Side-chain changes in a minibinder against a Thermoprotei CopG family transcriptional regulator

Target: MSRNRKTVAIETELVDELSKFAKERGMTLAGYVRTIFSSAIQAEKAGMYPPNLIKEAMDYEVLKKLGFVFIPSAIFLDELQEKEIEEIGINVGRALSEISPNPREVFERYALSLKIAFPRDSSLLLPPVRGNGSKLRKLVISIAKGLGLEVEERGEISIIKLGSSSL

Starting binder: SMLKKLIDAYTALWEALFTGKKEEAVEAAEKVLAEYENDPDEDEDPEELELFAFPIRVQVAYMKSGGSDYEGTLRRLSR

This is the structural model for those sequences.
């Protein structure tokens, strides 16, 4: 073994399942396990217990399948106009930049969870939607502006530039 | 217009996430997509038409799959 590695004894049944999932993800077992361990350590450093965090995320996925959306509470506590939604979104985007080490990743995951934003190339496409969806669409666009992302309008479609070309 | 039909189809799909009329919305959207794909508009920019159709294809595929793998659905359709 290299001088910077330790062996840990793990039940064969658990390792077999991890190997199956690693293969499904196109990863080696070691790579898959390392990614999980790194994520768990990151969560612990943030004061979150990884098993509880995973269970909460799984519970939220069930709620999302039932049509629940995650939004700032102020939007449904008041009857807000589009200008007010824009102001809230810009403030959320700015705050997200201050409190998250990965604000764009949080934003993208949120936008995708609403089923109103669609990644293509280095951008998010937001098709027009009527009714209640238009408020959520406005919120997402406004959060992007608060993050400092460029928003292009092409007719009724909004395109949020993600800037990932820096890769 | 075809653009209006695509926009209406997407709105119905999105609203169906919450109303329980998913099968009707999916069938209507598939019909609009078929009409779009079988009636090419020589005056329309293919990239611009795709901007309206791509979200609909993604949402239809997602809802037909039972809503279990949104990221996998996106990967299959993003090519």
């Amino acid at each position: 073994m290299s001088r910077n590695r330790k062996t840990v004894a793990i039940e064969t049944e658990l390792v077999d399942e991890l190997s199956k999932f690693a293969k499904e993800r196109g990863m080696t077992l070691a790579g898959y396990v390392r990614t999980i361990f790194s994520s768990a350590i990151q969560a612990e450093k943030a004061g979150m217990y990884p098993p509880n965090l995973i269970k909460e995320a799984m519970d939220y996925e069930v709620l999302k399948k039932l049509g629940f959306v995650f939004i700032p509470s102020a939007i449904f506590l008041d009857e807000l106009q589009e200008k007010e939604i824009e102001e809230i979104g810009i403030n959320v985007g700015r705050a997200l930049s201050e409190i998250s080490p990965n604000p764009r990743e949080v934003f993208e995951r949120y936008a995708l969870s609403l089923k109103i934003a669609f990644p293509r190339d280095s951008s998010l496409l937001l098709p027009p939607v009527r009714g209640n969806g238009s408020k959520l669409r406005k919120l997402v666009i406004s959060i992007a502006k608060g993050l400092g992302l460029e928003v292009e309008e092409r007719g009724e479609i909004s395109i949020i530039k993600l800037g990932s070309s820096s890769l | 217009s075809m653009l209006k039909k695509l926009i209406d189809a997407y709105t119905a799909l999105w609203e169906a996430l919450f109303t329980g009329k998913k099968e009707e919305a999916v069938e209507a959207a598939e019909k609009v997509l078929a009409e779009y794909e079988n009636d090419p508009d020589e005056d329309e920019d293919p990239e611009e038409l795709e901007l309206f159709a791509f979200p609909i294809r993604v949402q239809v595929a997602y809802m037909k799959s039972g809503g279990s793998d949104y990221e996998g659905t996106l990967r299959r359709l993003s090519r």

The site on this CopG family regulator centred on target residues L112 to L136, with G67, V69 and I157 alongside. The 79-residue binder met it with helices 1, 3 and 4. All structures and outcomes here were computed, and none was measured in a lab.

Each design was compared with the baseline, the best binder up to that point. Changes always refer to the binder, and residues numbered above 100 are always the target's.

The Q59M variant was predicted to bind more strongly than the starting binder. In helix 3, glutamine had only grazed K115 and F118, whereas methionine settled against both. A flexible nonpolar chain probably suited the aromatic ring and the lysine's hydrocarbon stem. Q59M entered the baseline.

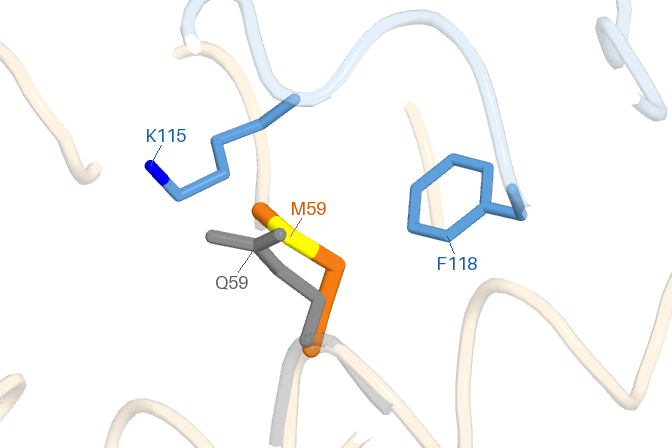
Q59M beside target K115 and F118, with the old side chain gray, the new one orange and target residues blue. Throughout, dashed lines are the polar contacts of just the one model drawn; a bond that most other predictions lack is treated as absent in the text.

For predicted binding, Y62R was a step backward. This helix 3 tyrosine had rested against K115, but arginine found no lasting partner, perhaps because the two positive charges repelled. Binder S78 also lost its hydrogen bond to the P119 backbone.

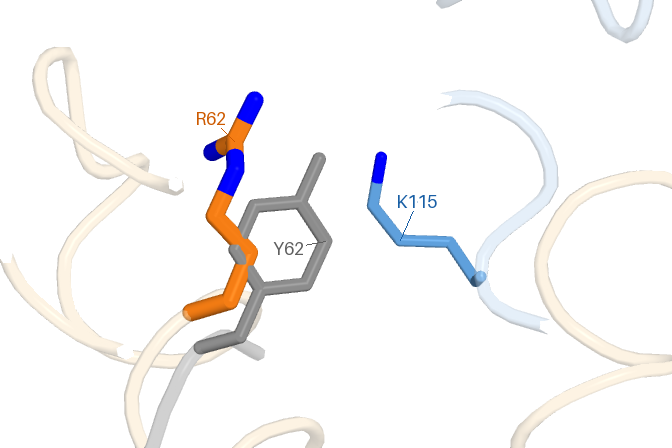
Y62R with target K115.

Introducing Y10W into helix 1 lowered the predicted affinity. Tryptophan kept F118 and P127 but lost V129, and traded tyrosine's hydrogen bond to the K115 backbone for one to the P128 backbone. The binder's D8 salt bridge to R130 also went, despite new contacts with R154. The bulkier ring may have shifted the helix.

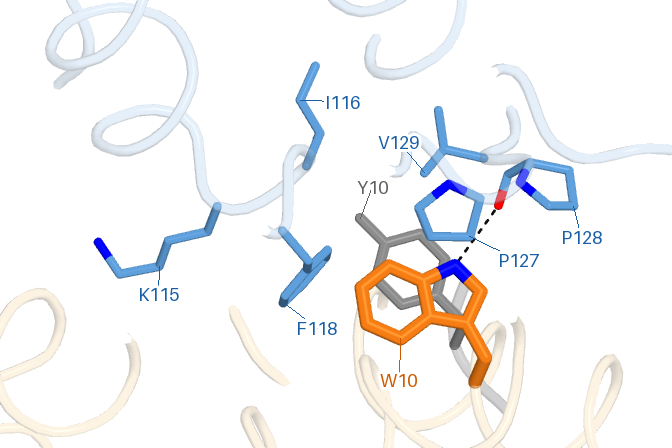
Y10W among target K115, I116, F118, P127, P128 and V129.

The modelled effect of P55M on binding was close to nil. In helix 3, methionine kept proline's contacts with F118 and P127 and reached L125 and I157. However, binder F52 lost I157 and F54 lost F118, so gains and losses may have cancelled. The baseline kept proline.

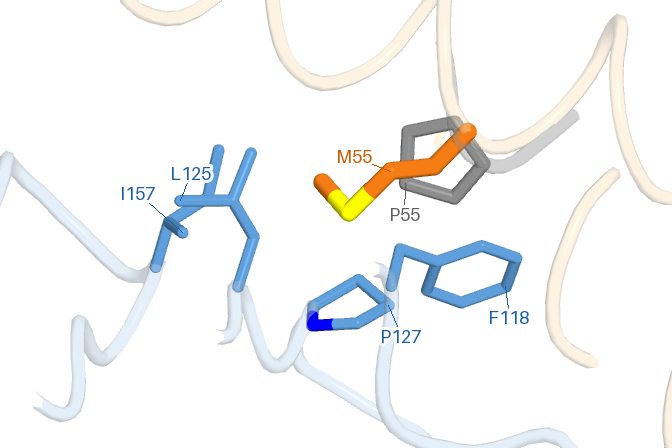
P55M with target F118, L125, P127 and I157.

In a word, the prediction for L74N was neutral. The helix 4 leucine had touched L112 and P119. Asparagine exchanged L112 for F118 and hydrogen-bonded to the P119 backbone, while binder S78 lost its own bond there. That looked like an even trade, and it was not carried forward.

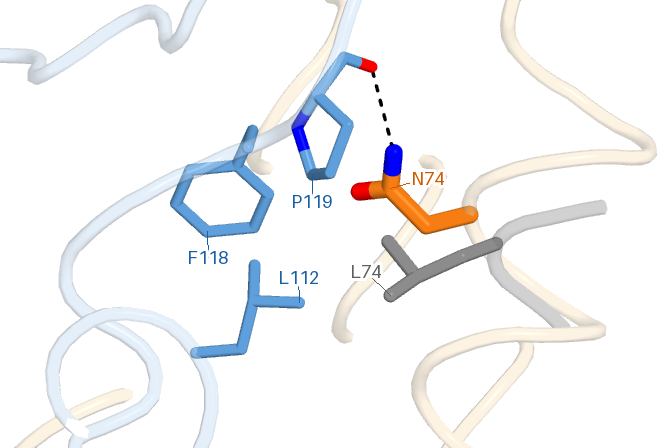
L74N with target L112, F118 and P119.

The D8N/E15L/E50L/F54V variant lost predicted strength against the baseline. In helix 1, the D8 salt bridge to R130 became a hydrogen bond. In helix 3, valine lost phenylalanine's contact with F118 and only brushed R120. Neither leucine kept its glutamate's faint contact, with R130 and R120 respectively. Lost charge and lost aromatic surface were both plausible causes, but could not be separated.

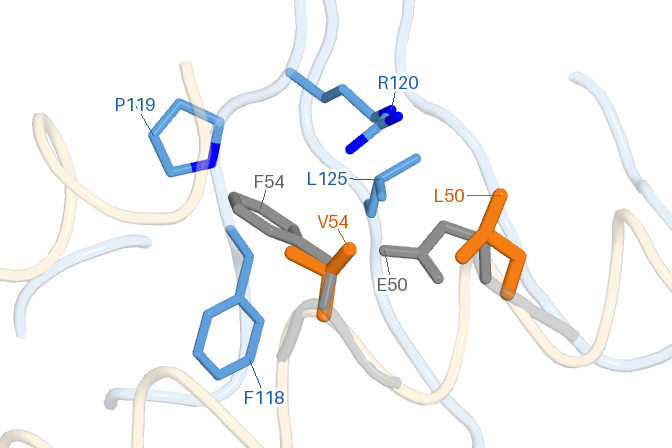
F54V and E50L near target F118, P119, R120 and L125.

In terms of computed binding, W14H was a setback. The helix 1 tryptophan had hydrogen-bonded to the L114 backbone and nestled among K115, I116, V129, N132, G133 and L136. Histidine retained only I116 and V129, and was probably too small to fill that pocket.

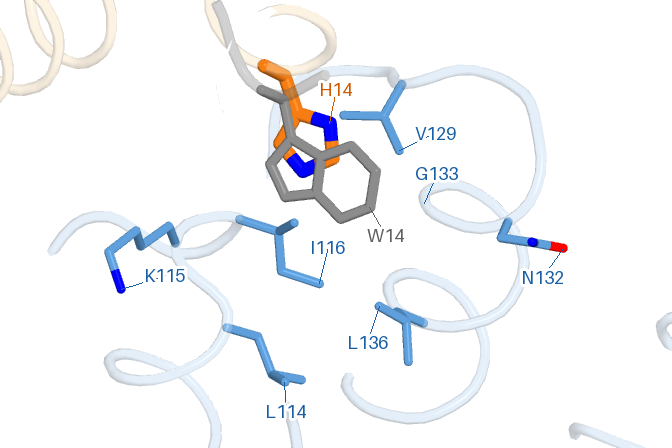
W14H among target L114, K115, I116, V129, N132, G133 and L136.

Putting M59W into the binder cut its predicted affinity sharply. Methionine had fitted against K115 and F118, but the tryptophan variant could not be placed reliably on the target, leaving no contacts to interpret. The rigid ring may have been too large for the space.

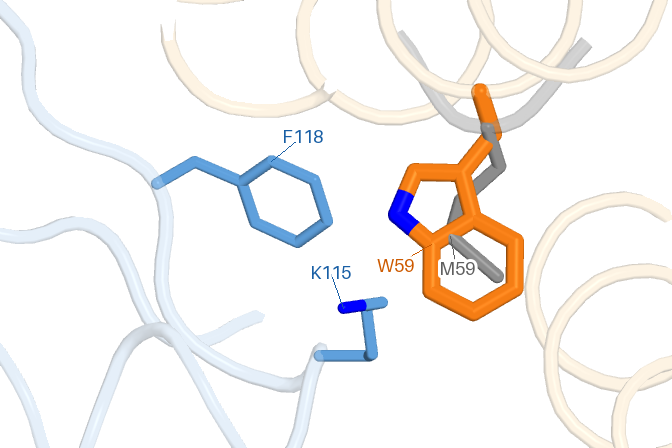
M59W with target K115 and F118.

I would sum up the prediction for D8Q/F18N/P55L/Y70E as worse. The polar replacements gave up the D8 salt bridge to R130, F18's contact with the target's G67, and Y70's contacts with L112 and K115. Leucine at 55 kept F118 and P127 and added L125, but binder Y10 lost its bond to the K115 backbone. No single change could be blamed.

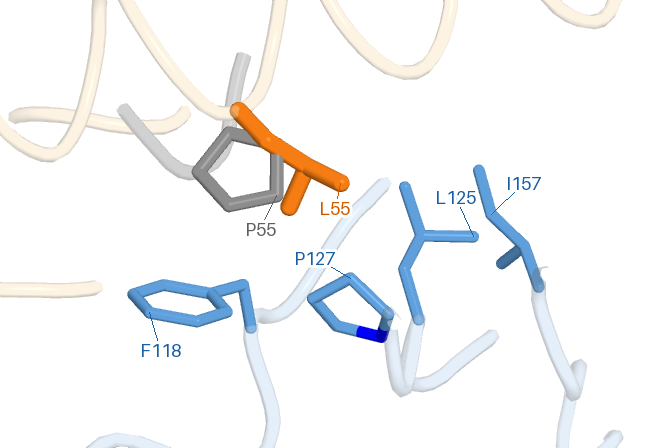
P55L with target F118, L125, P127 and I157.

The Y70W variant gained predicted strength over the baseline. In helix 4, tyrosine had leaned on L112 and K115. Tryptophan kept K115, reached F118 and hydrogen-bonded to the L112 backbone, so its broader ring and NH donor both seemed useful. Binder E48 also gained a bond to the E156 backbone. Y70W joined Q59M in the baseline.

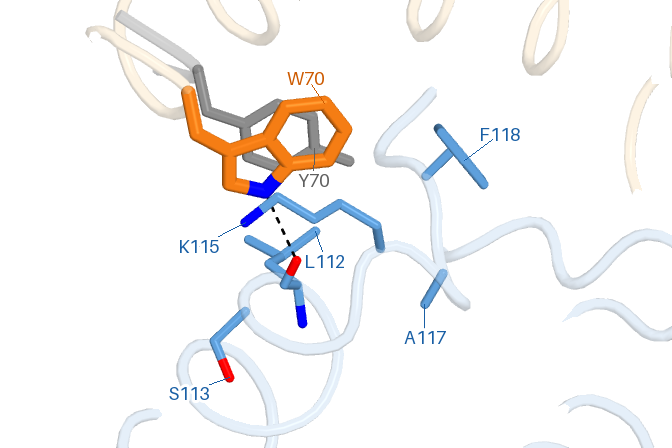
Y70W with target L112, S113, K115, A117 and F118.

For modelled binding, W14N was a loss. Asparagine touched only V129, giving up tryptophan's pocket contacts and its bond to the L114 backbone, and the D8 salt bridge to R130 went too. As with histidine, a smaller polar side chain apparently left the pocket underfilled.

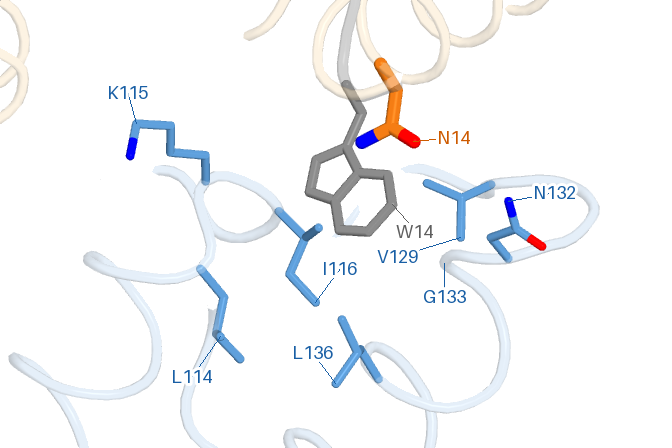
W14N among target L114, K115, I116, V129, N132, G133 and L136.

Introducing F18L reduced the expected affinity. The helix 1 phenylalanine had covered the target's G67 and V69, while leucine held no stable contact, and binder W14 and M59 both lost K115. Being hydrophobic was apparently not enough without the ring's reach.

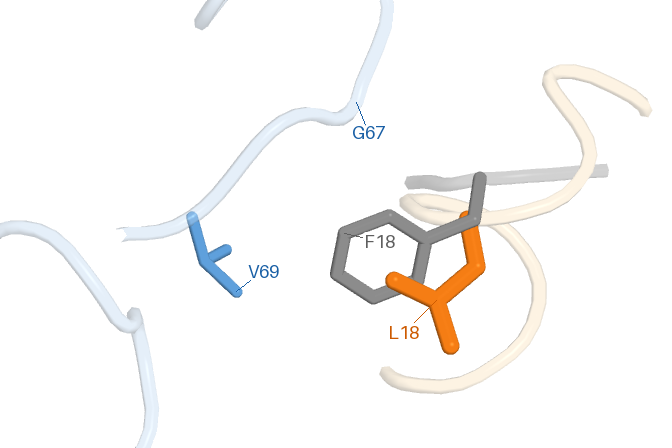
F18L with target G67 and V69.

The short verdict on E15W was much worse predicted binding. Both residues only skimmed R130 from helix 1, so the local contacts did not explain the size of the drop. Nearby, binder D8 lost its salt bridge and I7 moved from P128 and R130 to E156, hinting at a displaced helix.

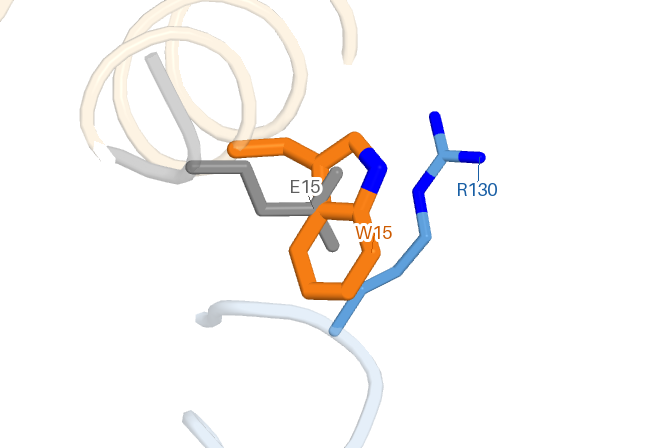
E15W with target R130.

On its own, P55L weakened the predicted interaction greatly. Leucine touched F118 and P127 just as proline had, but binder Y10 lost its bond to the K115 backbone and I7 left P128 and R130. Since methionine had been tolerated in an earlier baseline, leucine's branched shape was a likelier problem than the removal of proline.

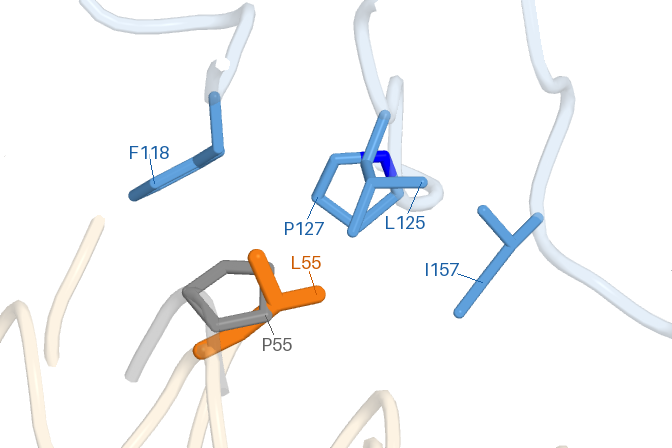
P55L alone, with target F118, L125, P127 and I157.

In predicted binding, T11S/F52M/F54Y/S68K was an improvement. Serine in helix 1 kept threonine's bond to the R130 backbone but lost V129, which binder W14 picked up. In helix 3, methionine kept P128 and exchanged I157 for P127. Tyrosine kept F118 and traded R120 for P119, hydrogen-bonding to its backbone, while binder L51 gained R120 and R154. Loop position 68 stayed out of steady contact. The new hydrogen bond may have helped, but no change was tested alone. All four entered the baseline.

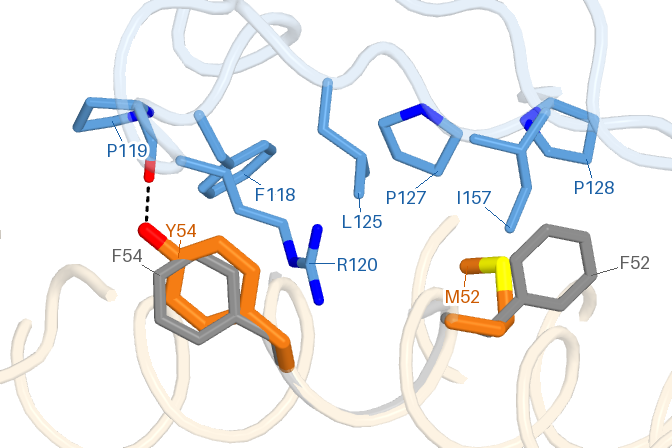
F54Y and F52M with target F118, P119, R120, L125, P127, P128 and I157.

Introducing L77Y left the predicted affinity about where it was. Neither side chain at this helix 4 position engaged the target consistently, which probably explained the result, although binder L51 lost R154. The baseline kept leucine.

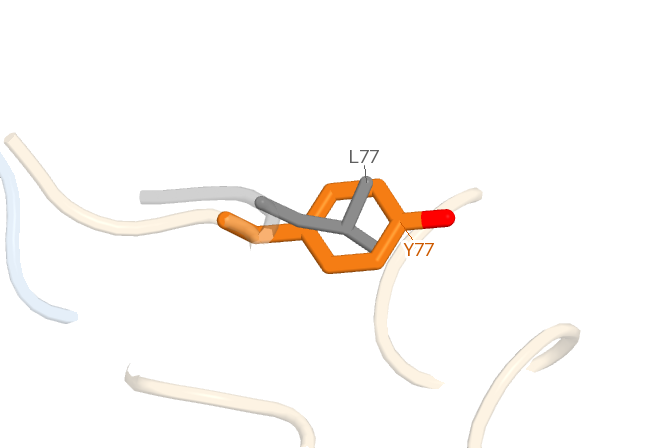
L77Y, with no target residue near enough to be drawn.

The best design overall was T11S/F52M/F54Y/Q59M/S68K/Y70W. It had a confidently modelled interface and was predicted to bind far better than the starting binder.

Final binder: SMLKKLIDAYSALWEALFTGKKEEAVEAAEKVLAEYENDPDEDEDPEELELMAYPIRVMVAYMKSGGKDWEGTLRRLSR

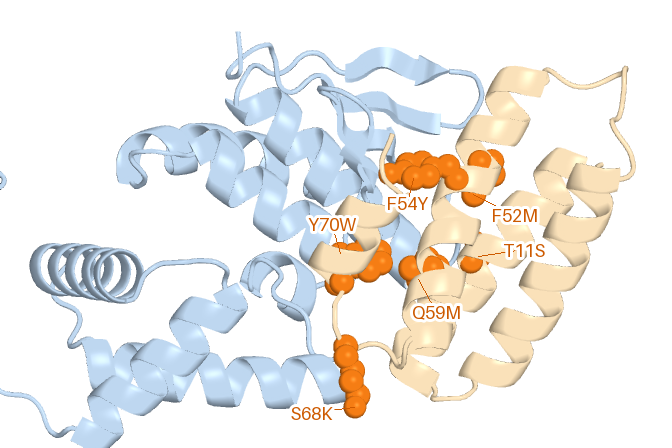
The whole final complex, with the target pale blue, the binder pale orange and side chains that differ from the start as orange spheres.

For this target, the predictions favored large aromatic side chains on helix 1: Y10 bonding to the K115 backbone, W14 filling the pocket by I116 and L136, and F18 covering the target's G67 and V69. Around K115 and F118 they favored a flexible nonpolar M59, an aromatic Y62 and a W70 that also bonded to the L112 backbone. Proline or methionine served at 55, and leucine or asparagine at 74. The best design also had Y54 bonding to the P119 backbone and acidic D8, D45 and E47 paired with R130 and R154, though their separate contributions were untested.

The predictions argued against shrinking W14 or F18, and against arginine at 62, leucine at 55, or tryptophan at 10, 15 or 59. Extra bulk was favored only at 70, where the larger ring also supplied a hydrogen bond to the target's backbone.